The target was a bacterial DUF7674 domain-containing protein.

Target sequence: MSKQQVPLDKFPSYWSELFPEFKESEEFDETNMGIPYTFLADFGRFFMDRLRKAGETDAVVKKTFTVMNEMFNDPATDPEVINLMQIELCEILASSKKGLALATKLLSGKSLEYLNMARKWLNPVNY

Starting antibody Fv, with its heavy (H:) and light (L:) chains each numbered sequentially: VH: QVQLQQSGAEVKKPGESLKISCEASGYSLTDLFIGWVRQMPGKGLEWMGIIDLYESESRYSPPFQGQVTITADRSITTAYLEWSSLKASDTAMYYCARMGPTRSSPDIDPWGQGTLVTVSS VL: DIQMTQSPDSLAVSLGERATINCESSQTSSLSDNLNIFPAWYQQKPGQPPKLLISWGSRRASGVPDRFSGSGSGTSFTLTISSLQAEDVAVYYCQQHQFMFVTFGQGTRLEIK

Predicted complex (target, then binder):
Amino acid sequence: MSKQQVPLDKFPSYWSELFPEFKESEEFDETNMGIPYTFLADFGRFFMDRLRKAGETDAVVKKTFTVMNEMFNDPATDPEVINLMQIELCEILASSKKGLALATKLLSGKSLEYLNMARKWLNPVNY
Amino acid sequence: QVQLQQSGAEVKKPGESLKISCEASGYSLTDLFIGWVRQMPGKGLEWMGIIDLYESESRYSPPFQGQVTITADRSITTAYLEWSSLKASDTAMYYCARMGPTRSSPDIDPWGQGTLVTVSS
Amino acid sequence: DIQMTQSPDSLAVSLGERATINCESSQTSSLSDNLNIFPAWYQQKPGQPPKLLISWGSRRASGVPDRFSGSGSGTSFTLTISSLQAEDVAVYYCQQHQFMFVTFGQGTRLEIK
């Protein structure tokens, strides 16, 4: 049916077909296909490596931000998938200066709201 | 395989400075987060803070904010825990451990062997 | 802030018997109301660093014997040792992650009865 209605337990299959480059990467662990949070954490590391090396010119980076905007801003997206993406994508982006800067530029609407919620919790603190 | 090697035990007096180290090997630099955990004699585990070696960014648990400094030298993949002025209450075992940035990242594994710090007059 | 409270503080169990350690989180570590995050469990023996036993609430770490299992949902979680062995004498900690902040339970000392 619609990709925006993918349930949590089917998300790894959906996402891995959307990102064939991830399936071929060192970060991909097939045994995590049954654990959506660990699966997307693996993708997050793969995605951040590309973001840090090539930024928004990388095709995986562009596509990830596009899909984040589509899914976070679609009210039909499964709330469980919204939580998954908030935790595994917004948190890792907010933990990186380059990631946060690029995500702030490219995310909009609900996507940007979720990113900013992650920022509140990951405030770097030095004396 | 990731390994963490900590500097040796320290015996210090109150008011002295100290910097202990945690050297990491066998991993990717871009995914290296090192946390510090204090264990006072006979007590439980206390999270102190974390450093992202790639971003060179530190974050602290509130009780430790302003009490210690966590730094790194990513050219030798080493994290540090520093005191500008030790107190007797800093006497504890200090562990470093590899940590992930999110709630679903690998839990705290591996751990360093620990550095015993004794501060007495 | 998330608090992790373990019970009991100490526990004595006969060899070969079941040991049960509970951990209660003051709330889920979630950006929304519809997510439960399962804690990790650690074993610490005297003079040693902590050792990861269980991740993601129920996933045993490499080399951890089958007698260790984790379970629970919501804010209430349990570590079970199905048949206590002498080498299981240790302090056990539950732990939860939230935006790179870690919270440990206060620990449960397990002894042979």

Every structure here was modelled, and every gain, loss or neutral result was a computed estimate rather than a measurement.

The first design, H:D52L/H:S105P, gave a predicted loss against the starting antibody. H:Asp52 in CDR-H2 had grazed the target's Arg52 and Ser95, while H:Ser105 in CDR-H3 had no stable contact. The variant could not be placed on the target with confidence. Leucine removed a negative charge near an arginine and proline constrained a loop backbone, so either could have been responsible.

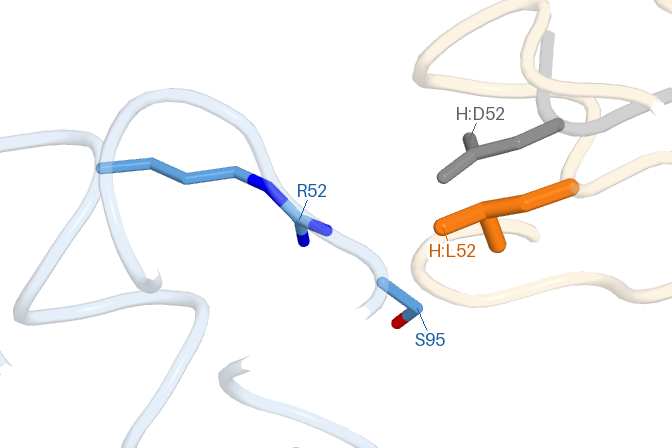
H:D52L is shown near target Arg52 and Ser95, with the old side chain gray, the new one orange and target residues blue. These views use one predicted model apiece and draw its polar contacts as dashes; a bond that most other predictions lack is treated as absent in the text.

H:E55R/L:R59N produced a predicted loss. H:Glu55 in CDR-H2 had formed a salt bridge with target Arg52 and hydrogen bonds to Ser96 and the Lys97 backbone. L:Arg59 in CDR-L2 had only brushed target Ile35 and Thr38. No reliable pose emerged. Reversing a charge beside arginine and lysine was the likelier cause, though the changes were not separated.

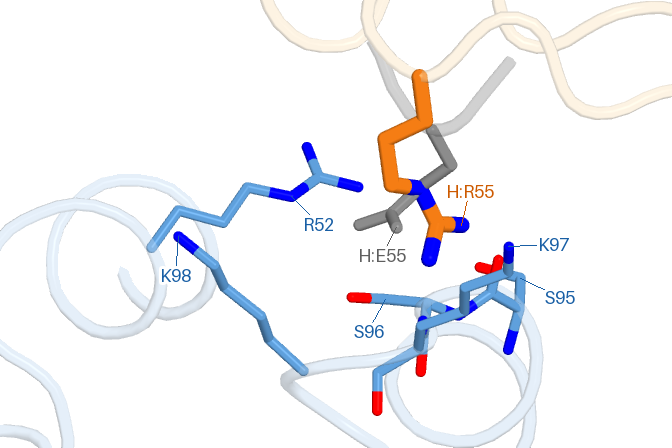
H:E55R is overlaid on the earlier pose, near target Arg52, Ser96 and Lys97.

With H:R103N, the result was a predicted loss. H:Arg103 in CDR-H3 had lain against target Ile87 and formed a salt bridge with Glu91, both helical residues. Asparagine is short and neutral, so it probably could do neither job, and the complex became uncertain.

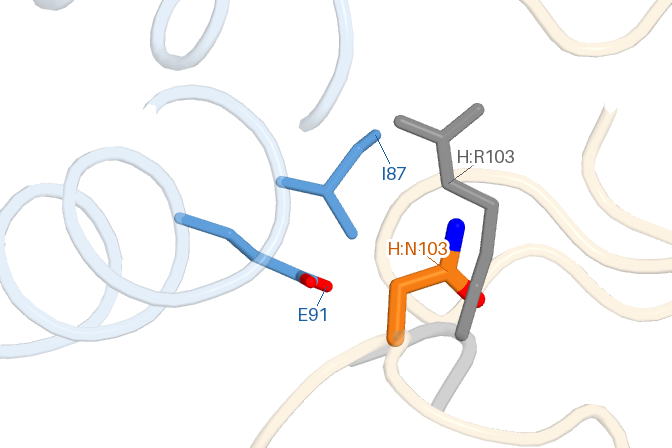
H:R103N is shown with target Ile87 and Glu91.

H:E55Q led to a predicted loss and left the pose unresolved. Glutamine keeps glutamate's size and can still form hydrogen bonds, but it cannot make the salt bridge to target Arg52. This single change suggested that the negative charge itself mattered.

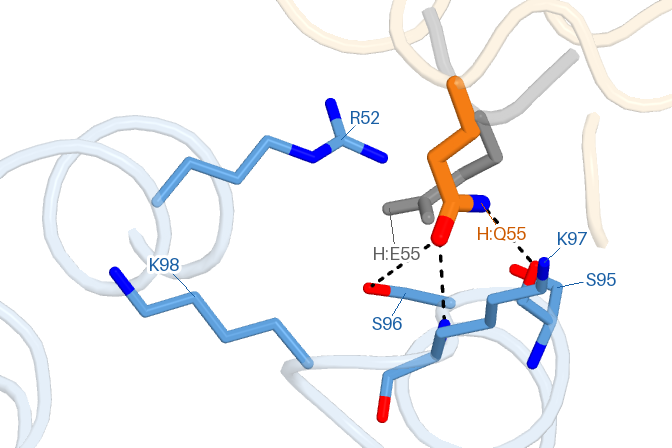
H:E55Q is shown among target Arg52, Ser96, Lys97 and Lys98.

H:E57D/L:L31F brought a predicted gain and became the current lead. In CDR-H2, the shorter H:Asp57 kept the salt bridge to target Lys97. In CDR-L1, L:Leu31 had only skimmed target Ile87 and Trp121, whereas L:Phe31 nestled against Gln86, Met117, Ala118 and Trp121. A larger ring covering this mostly nonpolar patch was a plausible explanation, although neither change was tried alone. Elsewhere, H:Thr102 reached target Ile92 and L:Phe99 reached Ser95, while hydrogen bonds from H:Arg59 to the Leu122 backbone and from L:Ser32 to Asn83 disappeared.

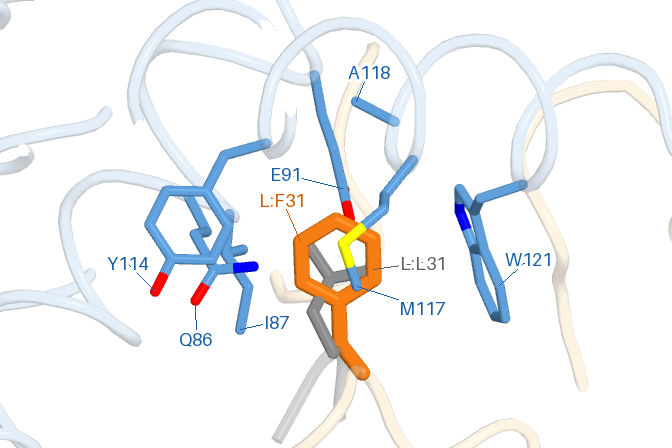
L:L31F is shown with target Gln86, Met117, Ala118 and Trp121.

H:R103M/L:M100G came out as a predicted loss against the new lead. There, H:Arg103 had rested against target Ile87 and Trp121 and held Glu91 through a salt bridge and a backbone hydrogen bond. L:Met100 in CDR-L3 had touched target Asn123. Methionine offered length without charge, and glycine removed a side chain entirely. With no dependable pose, their effects could not be disentangled.

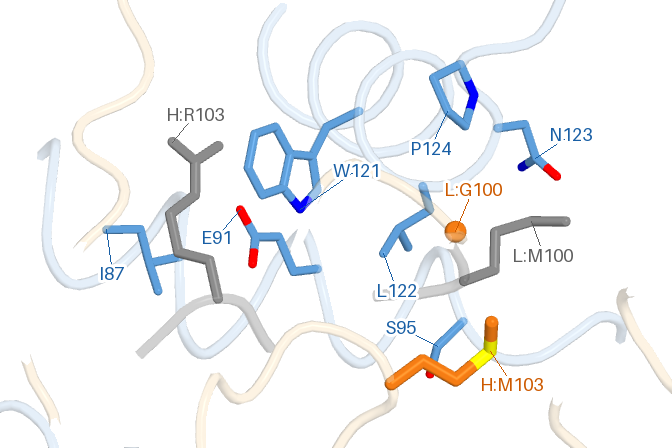
H:R103M/L:M100G is overlaid on the earlier pose, near target Ile87, Glu91, Trp121 and Asn123.

For H:L29F/H:F33P, both in CDR-H1, the outcome was a predicted loss. H:Leu29 had made no lasting target contact, and H:Phe33 had only grazed target Arg52 and Ser95. Such faint contacts did not explain why the pose became uncertain. Extra bulk or a backbone-restricting proline may have distorted the loop.

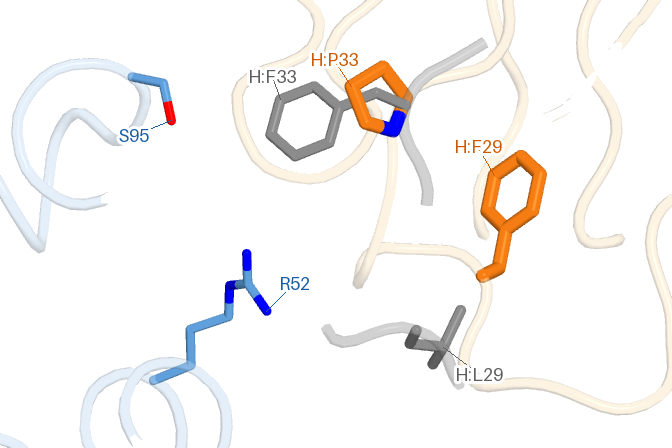
H:L29F/H:F33P is shown near target Arg52 and Ser95.

H:F33S/L:Q27V was predicted to be roughly neutral, and the current lead stayed. H:Ser33 gave up the phenylalanine's faint contacts, and L:27 in CDR-L1 had no steady hold on the target with either side chain. L:Phe99 also slipped off target Ser95 and Leu122. The ring at H:33 thus seemed dispensable, making its removal an unlikely explanation for the previous design's loss.

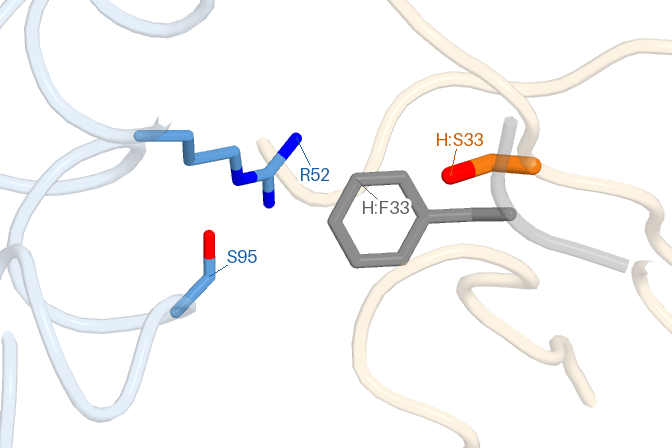
H:F33S is shown near target Arg52 and Ser95.

A predicted loss followed H:S28N/H:R103A, which yielded no trustworthy pose. H:Ser28 in CDR-H1 had merely brushed target Glu26. Alanine at H:103 removed both the charge that paired with target Glu91 and the long chain beside Ile87 and Trp121, making it the stronger suspect.

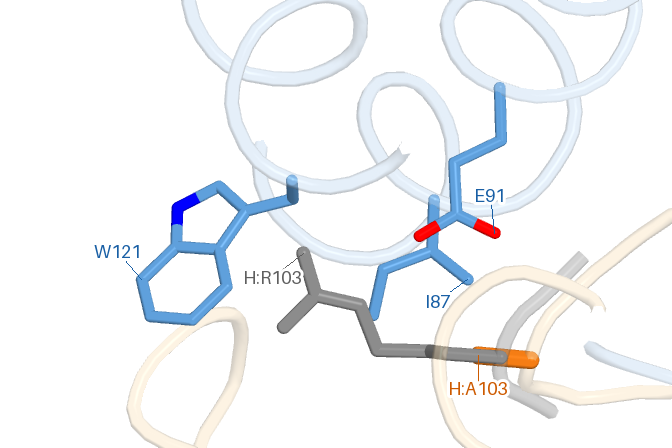
H:R103A is shown with target Ile87, Glu91 and Trp121.

H:R103K on its own caused a large predicted loss. Lysine kept the positive charge, yet the antibody could no longer be positioned confidently. Arginine's flat guanidinium group reaches farther and can donate hydrogen bonds over a wider edge, which may have let it engage target Glu91 while lying against Trp121. The contacts did not explain why so conservative a change cost so much.

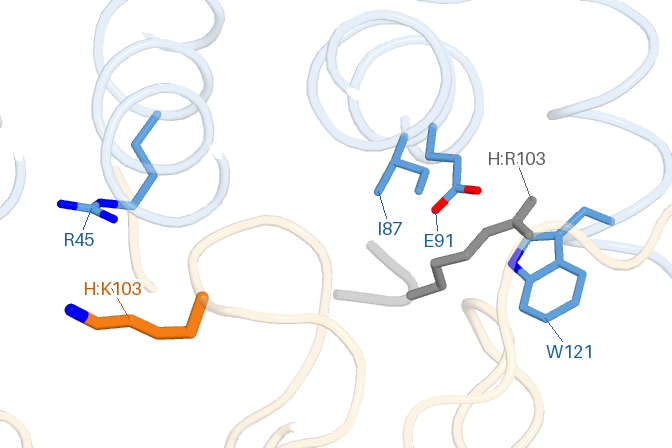
H:R103K is overlaid on the earlier pose, near target Ile87, Glu91 and Trp121.

H:R103K/H:S104P registered a large predicted loss, with no credible pose. H:Ser104 in CDR-H3 had sat against target Tyr37 and hydrogen-bonded to Glu88, a bond that proline's side chain cannot make. Because lysine alone had already been so costly, this design said little about the proline, except that it provided no rescue.

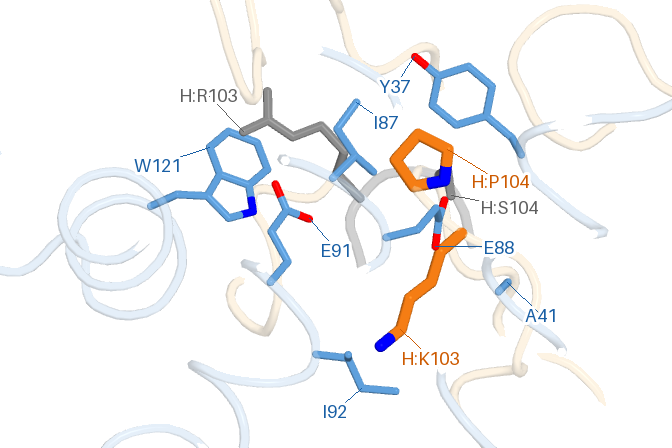
H:R103K/H:S104P is overlaid on the earlier pose, near target Tyr37, Ile87, Glu88 and Glu91.

H:R103H/L:F99V ended in a predicted loss. Histidine, shorter than arginine and mostly uncharged, was unlikely to preserve the salt bridge to target Glu91. Valine shrank L:Phe99, the CDR-L3 ring that had leaned on target Ser95 and Leu122. The pose was unresolved, and both changes may have contributed.

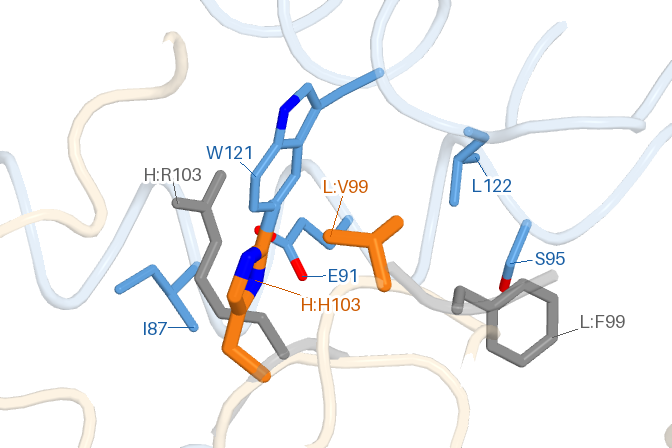
H:R103H/L:F99V is shown with target Glu91, Ser95, Trp121 and Leu122.

H:D31N/L:F101R delivered a large predicted gain and became the current lead. In CDR-H1, H:Asn31 kept the aspartate's contact with target Arg45 and added a hydrogen bond to its backbone, while neighbouring H:Thr30 gained one to Asp49. An amide can donate hydrogen bonds where a carboxylate cannot, and removing the charge may have eased the approach to Asp49. In CDR-L3, L:Phe101 had rested on target Pro124, whereas L:Arg101 only skimmed Asn126. H:Thr102 also lost its packing against target Glu88. The new bonds pointed toward the heavy-chain change, but the credit belonged to the pair.

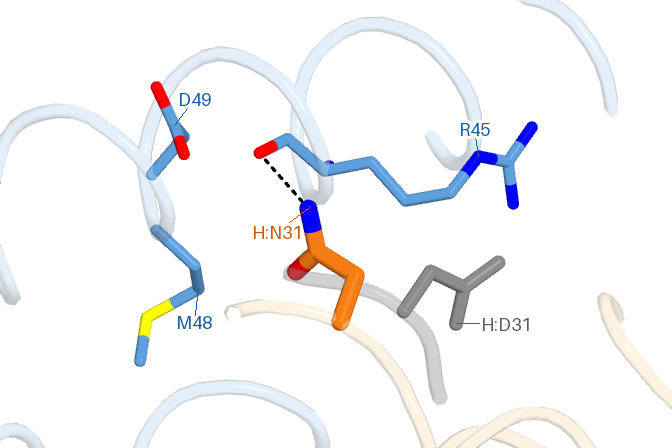
H:D31N is shown with target Arg45, Met48 and Asp49.

L:F99E resulted in a predicted loss. The phenylalanine had by now been lying against target Glu91, Trp121 and Leu122, but glutamate kept only a glancing contact with Trp121. A negative charge probably suited neither the nonpolar surface nor nearby Glu91. New contacts from H:Glu55 to target Arg52 and from L:Arg59 to Asn32 did not compensate.

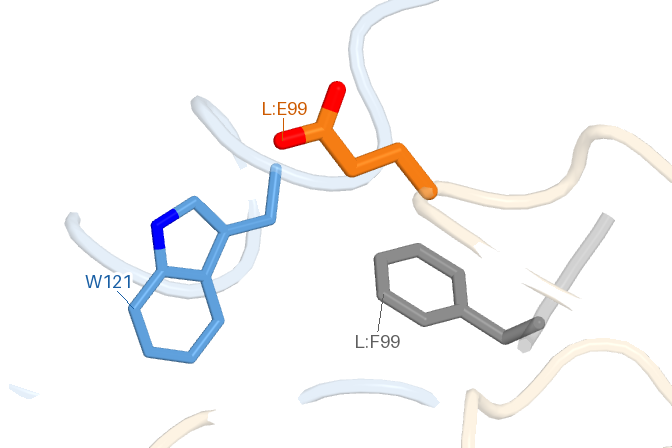
L:F99E is shown beside target Trp121, with the old binder overlaid on the new pose.

Made alone, L:M100G earned a predicted gain and was carried forward as the current lead. L:Met100 had pressed against target Leu122, whereas glycine only grazed Trp121 and Leu122, and the pose shifted. H:Thr102 reached target Leu122, L:Phe38 met Tyr37, and H:Glu55 fitted against Arg52. In exchange, H:Pro101 and H:Thr102 left target Ile92, and H:Thr102 lost its hydrogen bond to Glu88. Less bulk or a more flexible loop may have let the antibody settle differently. The earlier loss with this glycine therefore probably reflected the accompanying H:R103M, although the lead had changed since.

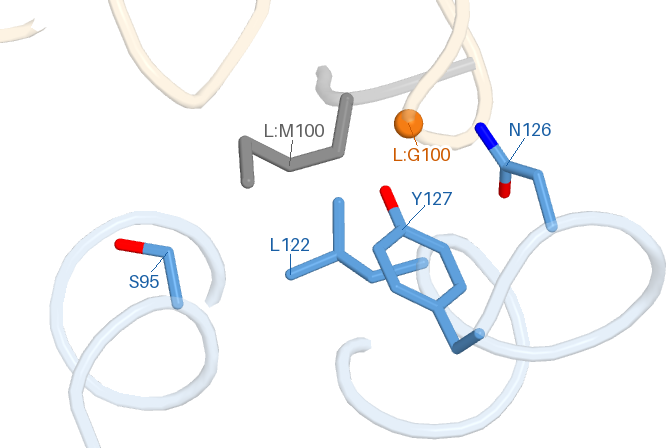
L:M100G is shown near target Ser95, Leu122, Asn126 and Tyr127.

H:E55W/L:F38I incurred a large predicted loss, and the model found no convincing pose. H:Glu55 had held its salt bridge to target Arg52 and hydrogen bonds to Ser96 and the backbones of Lys97 and Lys98. A bulky, neutral tryptophan could hardly reproduce that network. Isoleucine also replaced the CDR-L1 ring that had met target Tyr37, so the cost may have been shared.

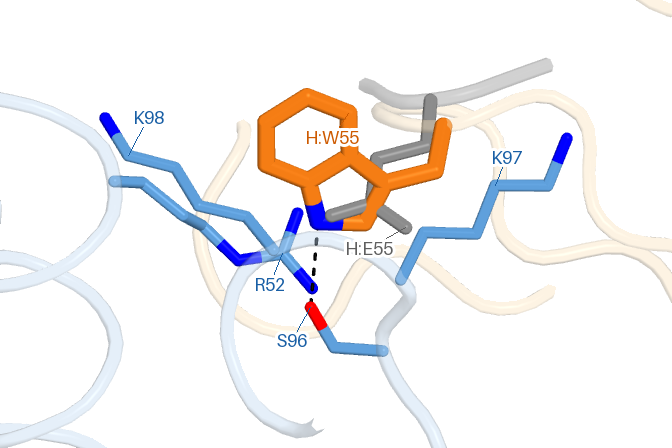
H:E55W is shown with target Arg52, Ser96, Lys97 and Lys98.

L:F99W gave a large predicted loss. Phenylalanine had fitted against target Trp121, but the bigger ring hardly reached it. H:Thr102 lost target Leu122, H:Ser105 lost its hydrogen bond to Arg45, and L:Asn36 left Ile87 as L:Leu35 moved onto it. These scattered effects suggested that the extra bulk disturbed the wider fit.

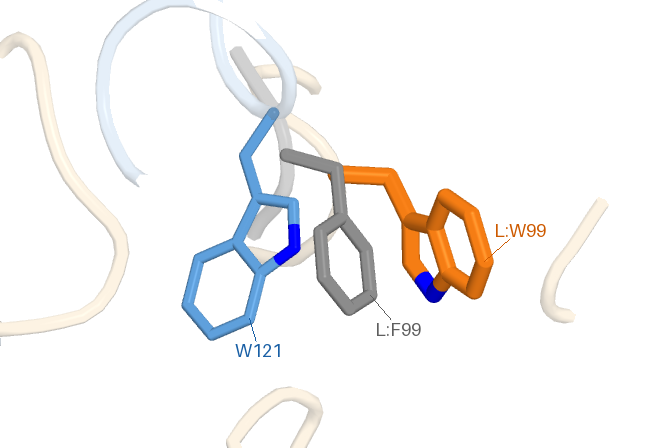
L:F99W is shown beside target Trp121.

The best design overall combined H:D31N/H:E57D/L:L31F/L:M100G/L:F101R. It showed a large predicted gain over the start, with a confidently modelled interface.

Final sequence: VH: QVQLQQSGAEVKKPGESLKISCEASGYSLTNLFIGWVRQMPGKGLEWMGIIDLYESDSRYSPPFQGQVTITADRSITTAYLEWSSLKASDTAMYYCARMGPTRSSPDIDPWGQGTLVTVSS VL: DIQMTQSPDSLAVSLGERATINCESSQTSSFSDNLNIFPAWYQQKPGQPPKLLISWGSRRASGVPDRFSGSGSGTSFTLTISSLQAEDVAVYYCQQHQFGRVTFGQGTRLEIK

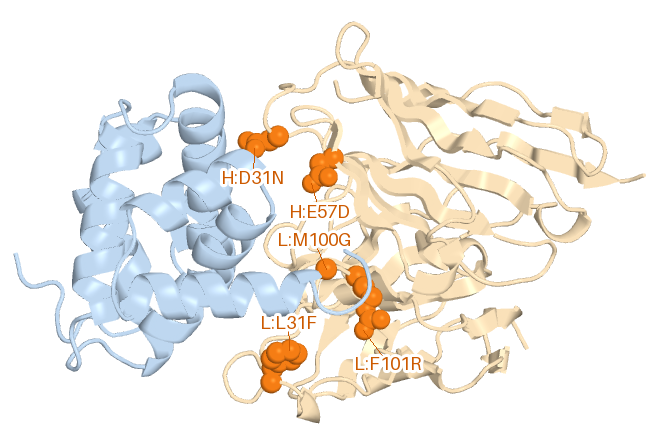
The final complex is shown with the target pale blue, the binder pale orange and the side chains changed from the start as orange spheres.

Against this target, the predictions favored glutamate at H:55, facing Arg52 and the stretch from Ser96 to Lys98, and arginine at H:103, spanning Ile87 and Glu91. Every design that replaced either fared worse, even with glutamine or lysine. They also favored phenylalanine at L:99 against target Trp121, with glycine beside it at L:100.

Polar groups supported these anchors in the final model. H:Thr30 bonded to target Asp49, H:Asn31 and H:Ser105 to Arg45, and H:Asp52 to Arg52. The rings of L:Phe38 and L:Trp56 covered target Tyr37. H:Asn31, H:Asp57, L:Phe31 and L:Arg101 all arrived in pairs, so their individual worth remained uncertain, and the last two were not among the final model's main contacts.

The predictions argued against removing or reversing the charge at H:55, substituting H:Arg103, or putting an acid or a larger ring at L:99. Designs that introduced proline into the heavy-chain loops also lost ground, though always alongside another change.